Q: The target is an immunity protein 30 domain-containing protein from Flavobacterium, and the binder is a 93-residue minibinder.

Target: MNIKKLFSFSKKAKIFNLFDKAIETKSSEILLKALHFVFKEQIDLDYVNYFMRLLPEAWHEEHEEIINLIWLHNLNDDVFSDVLYLIAVNPETYRKYDDENESTLRKCIHVLREINSEKSNLYIEKLKSLNNPNVYFALENYN

Starting binder: NREAHRLKRALRAVERLEAMPDENLDRQRDKAIDLLEKKVRHRSRELARLVPEILVFYRDQPISAFREFLERLREAVRAAYEREVAEGERRAA

Folding the sequences together gives this model.
């Protein structure tokens, strides 16, 4: 085992311990610390379980940041489709920090489009039926 | 202070992109530019005045030039954030 692989494994274990602590204590501060380190790393499928545990939680305000991680690192797995829809349709629970542009909603739609599954496309159709112009803007301005 | 909050989130977005490994940032350059426009340029008129036209630089420049731009952008957003915090403290005093 080379030194770089051992050091990399140690960093991931430290990040996962921070995720565990944040979830156990419902600590937004600890979550922010963990996410700061995650952006410095190569992100792989081992992170998917933690993102799935964090995204439905209401005690933090980092839903957009986590969705951006999924988006930027192409972790576009259909396992996320249900929770992305949940966040999109529950602004009072998950997106109180969104402004009039609803950036978290728009990012949910971007990832749902990149997932491009039967389930994710059905969710996009359900979102279109809500008459929210930010849904249409996200679909037209996928940039 | 709402403006200070927006500037802090914009600063964090730039810092997050700066932290990405070169290979990830370069591969995802179009997404990185979109994030900057959504978080920095398009979310506040004050930030739009601090940021040059991002679209001009992103596709045709080497990654080193993009990182130099990110560093300058971070410093500009941080300065705006610190000014907004200082103004808030003066109003509270």
């Amino acid at each position: 085992m080379n030194i770089k692989k051992l050091f990399s494994f140690s960093k991931k274990a430290k990040i996962f311990n921070l995720f565990d602590k944040a979830i156990e204590t419902k600590s937004s501060e600890i979550l922010l610390k963990a996410l700061h380190f995650v952006f410095k790393e190569q992100i792989d499928l081992d992170y998917v379980n933690y993102f799935m545990r964090l995204l439905p939680e209401a005690w933090h305000e980092e839903h957009e940041e986590i969705i951006n991680l999924i988006w930027l690192h192409n972790l576009n797995d259909d396992v996320f489709s249900d929770v992305l829809y949940l966040i999109a349709v529950n602004p009072e629970t998950y997106r109180k920090y969104d402004d009039e542009n609803e950036s978290t909603l728009r990012k949910c739609i971007h990832v749902l489009r990149e997932i491009n599954s039967e389930k994710s496309n059905l969710y996009i159709e359900k979102l279109k039926s809500l008459n929210n112009p930010n849904v249409y803007f996200a679909l037209e301005n996928y940039n | 202070n709402r403006e200070a909050h927006r500037l802090k989130r914009a600063l964090r977005a730039v810092e997050r992109l700066e932290a990405m490994p070169d290979e990830n940032l370069d591969r995802q350059r179009d997404k990185a530019i979109d994030l900057l426009e959504k978080k920095v340029r398009h979310r506040s008129r004050e930030l739009a005045r601090l940021v040059p036209e991002i679209l001009v630089f992103y596709r045709d420049q080497p990654i080193s030039a993009f990182r130099e731009f990110l560093e300058r952008l971070r410093e500009a957003v941080r300065a705006a954030y610190e000014r907004e915090v200082a103004e808030g403290e003066r109003r509270a005093a």

How does the starting design sit?

A: All structures and binding effects described here are computed, and none is measured. The binder mainly uses its first two helices. On helix 1, R6, R12 and R16 form salt bridges with the target's E100, E62 and E65. Helix 2 lies against the target's W71, L72, R106 and K107. This design is the first baseline, and each variant is built on and compared with the baseline of the moment.

Q: What happens with R9Y and A19I together?

A: The variant scores far below the baseline. In the binder's helix 1, R9 hydrogen-bonds to the backbone of target E61, and A19 rests against target F39 and K40. With both replaced by bulkier, less polar shapes or surfaces, no reliable binding position emerges, so neither mutation can be singled out.

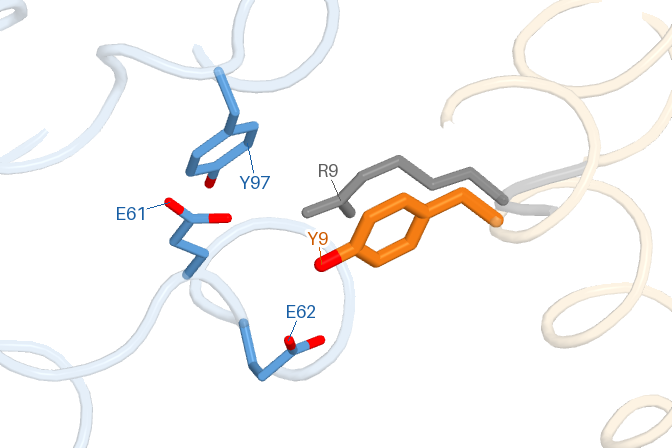
R9Y, overlaid on the earlier design's pose near E61, E62 and Y97, with the old side chain gray, the new one orange and target residues blue. These views use one predicted model apiece and draw its polar contacts as dashes; the text counts only contacts that most of the models share.

Q: What about A13S with K38Q?

A: The modelled interaction gets stronger. On helix 1, A13 has no lasting contact, whereas serine hydrogen-bonds to target E65. On helix 2, K38 holds a positive charge close to the positive target R106. Neutral glutamine still lies against R106 and adds a hydrogen bond to target K107. Elsewhere, binder R6, R9 and R12 gain packing, while R16 loses touch with target H36. Either mutation could account for the gain, and both enter the baseline.

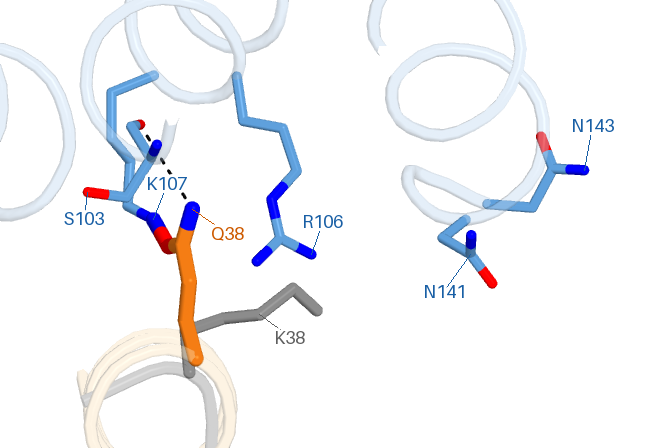
K38Q beside target S103, R106 and K107.

Q: And R6I?

A: It is predicted to diminish binding sharply. Early in helix 1, R6 lies against target D99 and forms a salt bridge with E100. Isoleucine keeps neither contact, and binder S13 also loses its hydrogen bond. This acidic target loop probably favors a long, positive partner, and new contacts from binder K39 and R43 do not compensate.

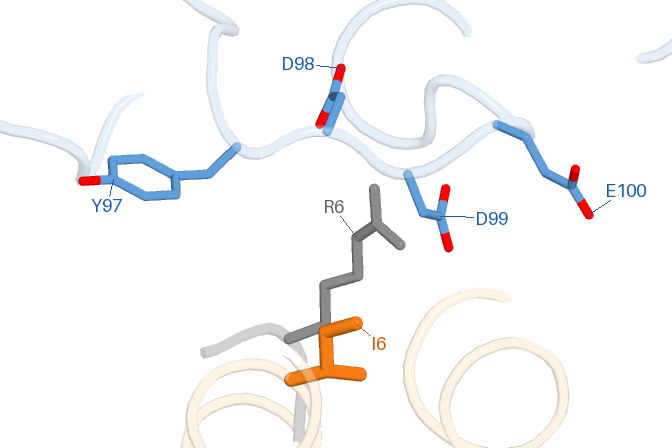
R6I near target Y97, D98, D99 and E100.

Q: How does S13V fare?

A: This variant is expected to be a much weaker binder. Valine has no hydroxyl to offer target E65 and makes no consistent contact, while binder R6 stops packing against target D99. A branched, nonpolar group seems poorly suited to a spot beside a carboxylate.

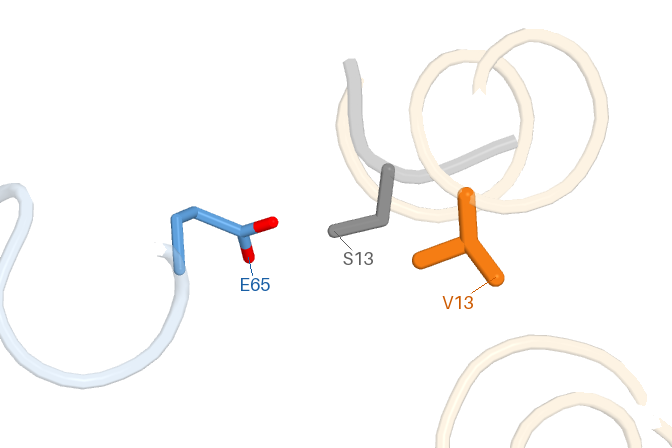
S13V next to target E65.

Q: What does R9M do?

A: It scores below the baseline. Methionine is long and flexible but uncharged, and it loses both of arginine's contacts: the hydrogen bond to the target's E61 backbone and the packing against Y97. Binder R2 and H5 pick up contacts nearby, apparently too little to replace them.

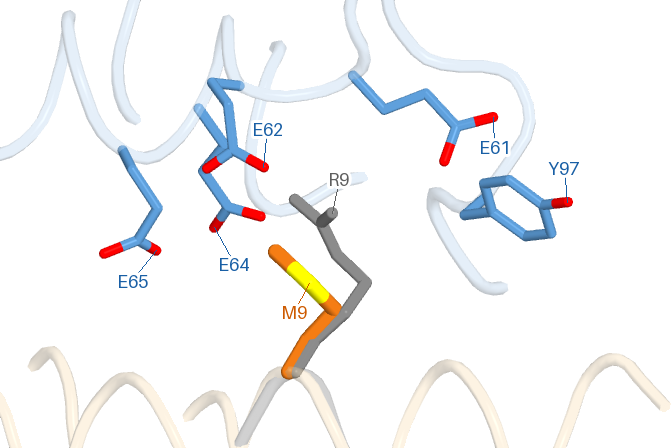
R9M among target E61, E62, E64, E65 and Y97.

Q: And S13Q?

A: The modelled interaction is essentially unchanged. The longer glutamine hydrogen-bonds to target N68 instead of E65, and binder L35 gains packing against target W71 and L72. Set beside the valine result, this suggests that position 13 benefits from a hydrogen bond but has a choice of partner. The baseline keeps serine.

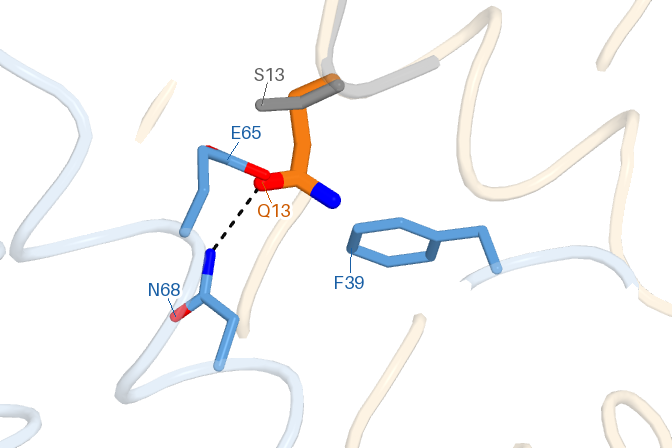
S13Q with target F39, E65 and N68.

Q: How about K31R?

A: Binding is predicted to diminish. K31, on the binder's helix 2, does several jobs: it packs against target W71 and L72, hydrogen-bonds to N74 and the W71 backbone, and forms a salt bridge with E114. Arginine keeps the polar contacts but trades packing on L72 for packing on E114. Its broader tip may fit less well, although the contacts differ only modestly.

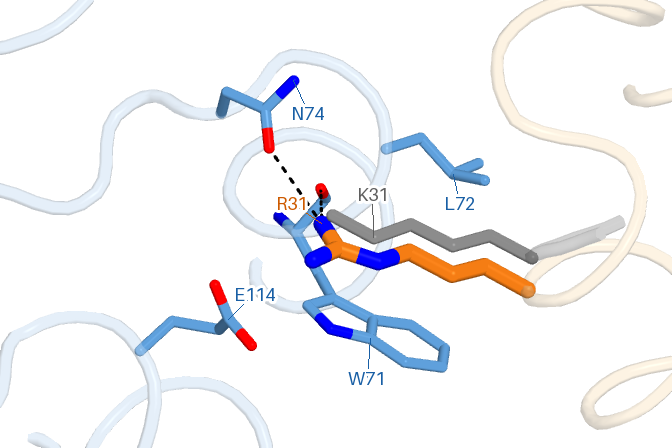
K31R amid target W71, L72, N74 and E114.

Q: What about K31T?

A: The modelled interaction gets much weaker. Threonine still touches target W71 and L72, but both hydrogen bonds and the salt bridge disappear. It is uncharged and probably too short to reach lysine's polar partners.

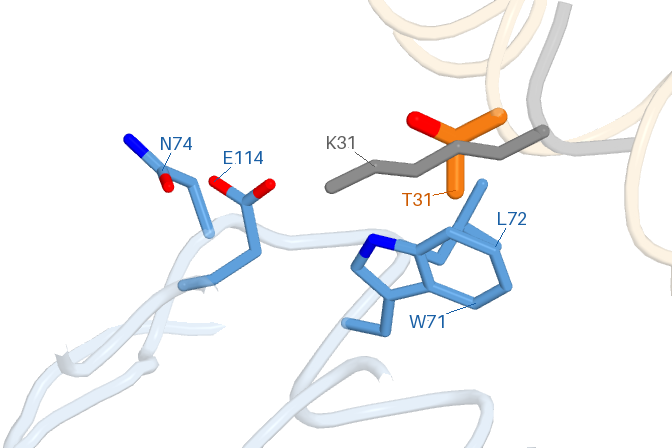
K31T with target W71, L72, N74 and E114.

Q: What comes of P21S with Q38K?

A: The pair scores well below the baseline. P21, in the loop after the binder's helix 1, rests against target K40, and serine loses that contact. Lysine at 38 gives up the hydrogen bond to target K107 and returns a positive charge to the vicinity of R106, though binder D34 gains a salt bridge with K107. A looser loop and charge repulsion are both plausible causes, and this variant cannot separate them.

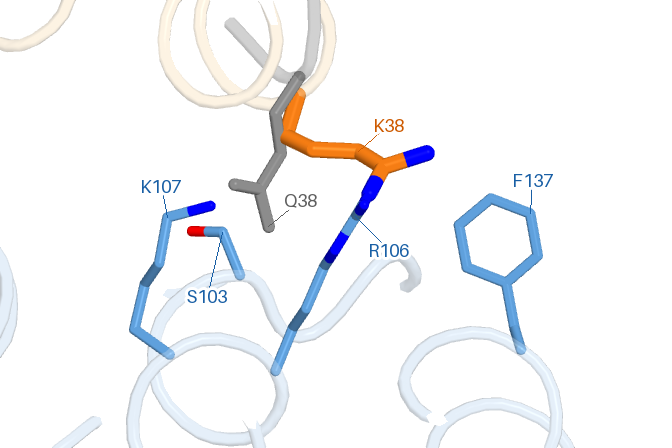
Q38K near target S103, R106 and K107.

Q: And M20L?

A: The variant is expected to be a weaker binder. In that same binder loop, methionine and leucine both pack against target F39, so the contacts do not explain the loss. The unbranched methionine may simply adapt better to the ring.

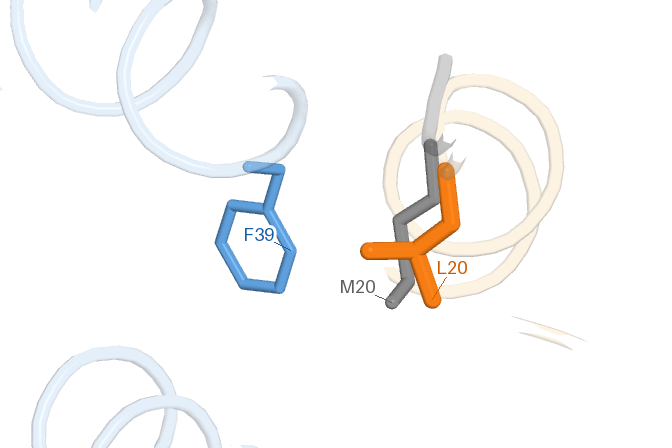
M20L against target F39.

Q: How do K31W and Q38V do together?

A: They are predicted to diminish binding greatly. Tryptophan lies against target W71 and K107 but makes none of lysine's polar contacts. Valine loses the hydrogen bond to K107 and only grazes target N101, S103 and R106. Both mutations exchange polar bonds for hydrophobic surface, and their shares of the loss are unknown.

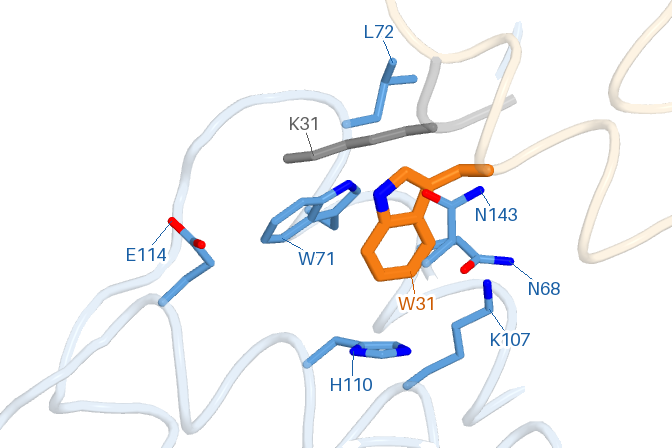
K31W near target W71, L72, K107 and E114.

Q: What about K31S?

A: It scores far below the baseline. Like threonine, serine stays in touch with target W71 and L72 while losing the bonds to N74, E114 and the W71 backbone. Binder M20 also parts from target F39. Packing alone appears insufficient at position 31.

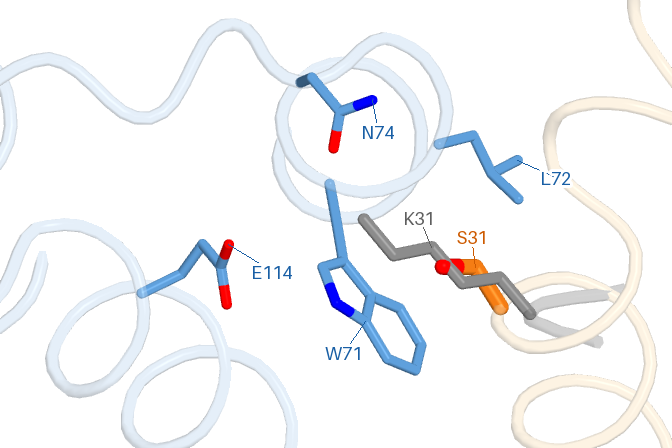
K31S with target W71, L72, N74 and E114.

Q: And K39R with R91S?

A: The modelled interaction gets weaker. At the end of helix 2, K39 forms a salt bridge with target E64, and arginine bridges to both E64 and E65. Meanwhile, binder S13 loses its bond to E65, R16 its bridge to E62, and L35 its packing on N68. The extra bridge may come at those residues' expense. Position 91, on helix 4, has no regular target contact either way, but an indirect effect remains possible.

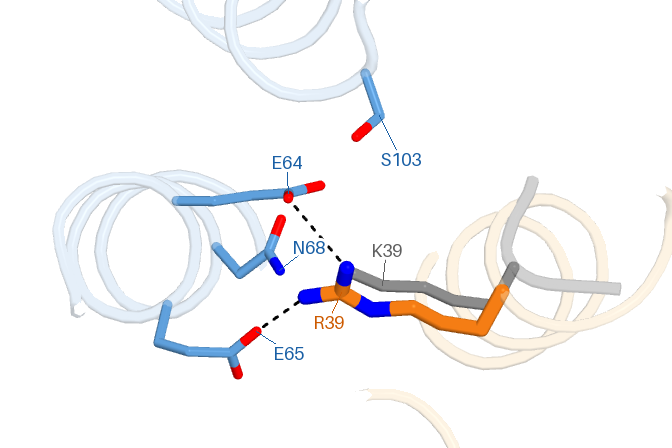
K39R near target E64, E65 and N68.

Q: What happens with R12F and K31I?

A: This variant is expected to be a far weaker binder. R12, on helix 1, lies against target L32 and pairs with E62, while K31 holds its network around W71. The mutations remove a charge from each helix, and no trustworthy pose remains in which to assess them individually.

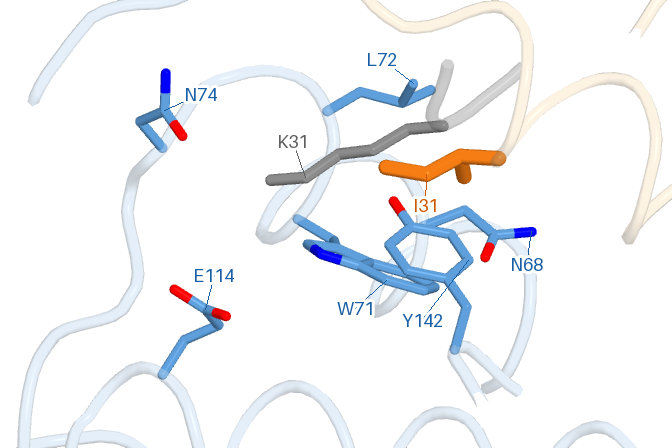
K31I with target W71, L72, N74 and E114.

Q: How does R16N fare?

A: It is predicted to boost binding substantially. On helix 1, R16 packs against target F39 and E65 and forms salt bridges with E62 and E65. Asparagine gives up both bridges, keeps the F39 contact, and hydrogen-bonds to H36 and E65. A compact amide, able to donate and accept hydrogen bonds, probably fits between these residues better than a long charged chain. R16N joins the baseline.

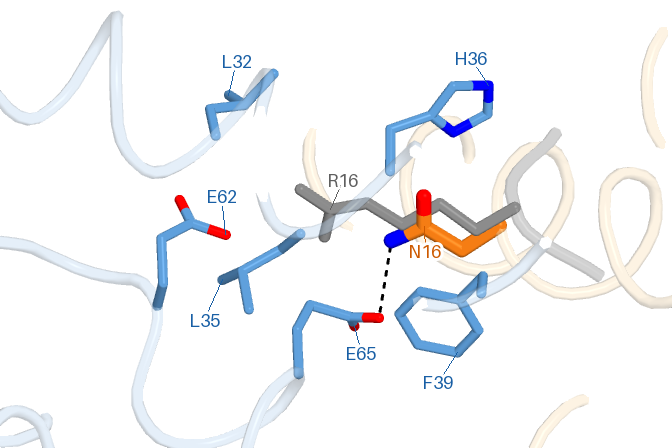
R16N among target H36, F39, E62 and E65.

Q: And N16D?

A: The modelled interaction gets far weaker. Aspartate has nearly the same shape and keeps the contacts with target H36 and F39, but it replaces the hydrogen bond to E65 with a negative charge beside that acid. Binder R6 also loses its bridge to target E100. Small size evidently is not enough, and repulsion is the likely problem.

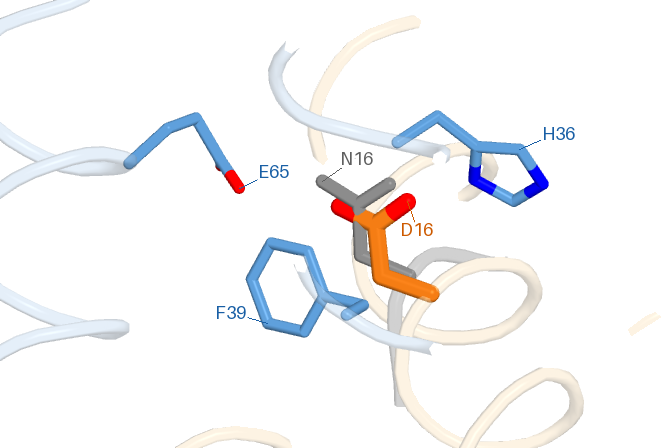
N16D beside target H36, F39 and E65.

Q: What does L35I do?

A: It scores above the baseline. On helix 2, leucine packs against target N68 and K107. Isoleucine keeps both and adds W71 and L72, suggesting that branching closer to the backbone suits this surface. Binder M20 also gains packing on L72, D34 a salt bridge to K107, and Q38 a hydrogen bond to N101. L35I is carried forward.

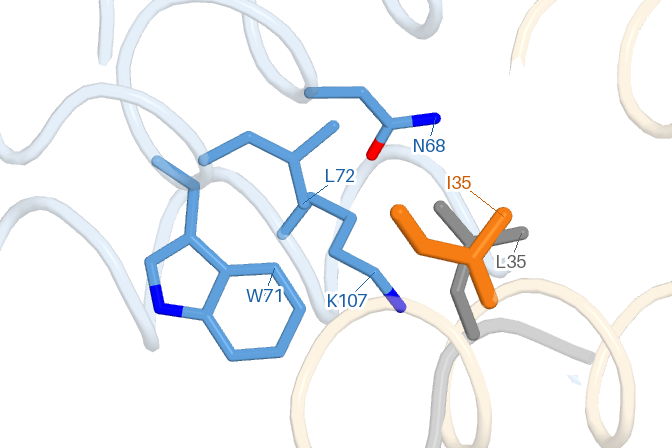
L35I against target N68, W71, L72 and K107.

Q: Which design comes out best overall?

A: The one combining A13S, R16N, L35I and K38Q. It is expected to be a much stronger binder than the starting design, and its interface is modelled with confidence.

Final binder: NREAHRLKRALRSVENLEAMPDENLDRQRDKAIDILEQKVRHRSRELARLVPEILVFYRDQPISAFREFLERLREAVRAAYEREVAEGERRAA

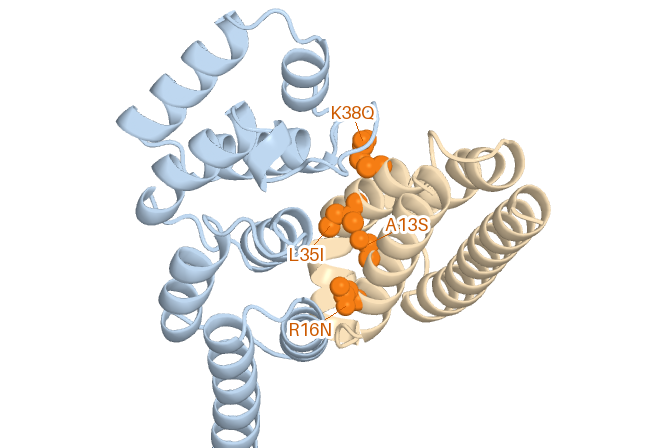
The final complex, with the target pale blue, the binder pale orange and side chains that differ from the start as orange spheres.

Q: What does this target want from a binder?

A: On the binder's helix 1, the predictions favor arginines at 6 and 9, facing the target's D99, E100, E61 and Y97. R12 pairs with target E62, though it is never changed alone. Position 13 suits a hydrogen-bonding side chain such as serine or glutamine, and position 16 a small neutral amide between target H36 and E65. In the following loop, methionine at 20 is preferred to leucine against target F39.

On helix 2, the predictions favor lysine at 31, spanning target W71 to N74 and E114, and isoleucine at 35, against W71 and L72. Neutral glutamine at 38 looks suitable beside target R106, although that evidence comes only from paired mutations. They argue against shortening or enlarging K31, replacing the polar contacts at 6, 9 or 13 with hydrophobic groups, and putting a negative charge at 16 beside target E65.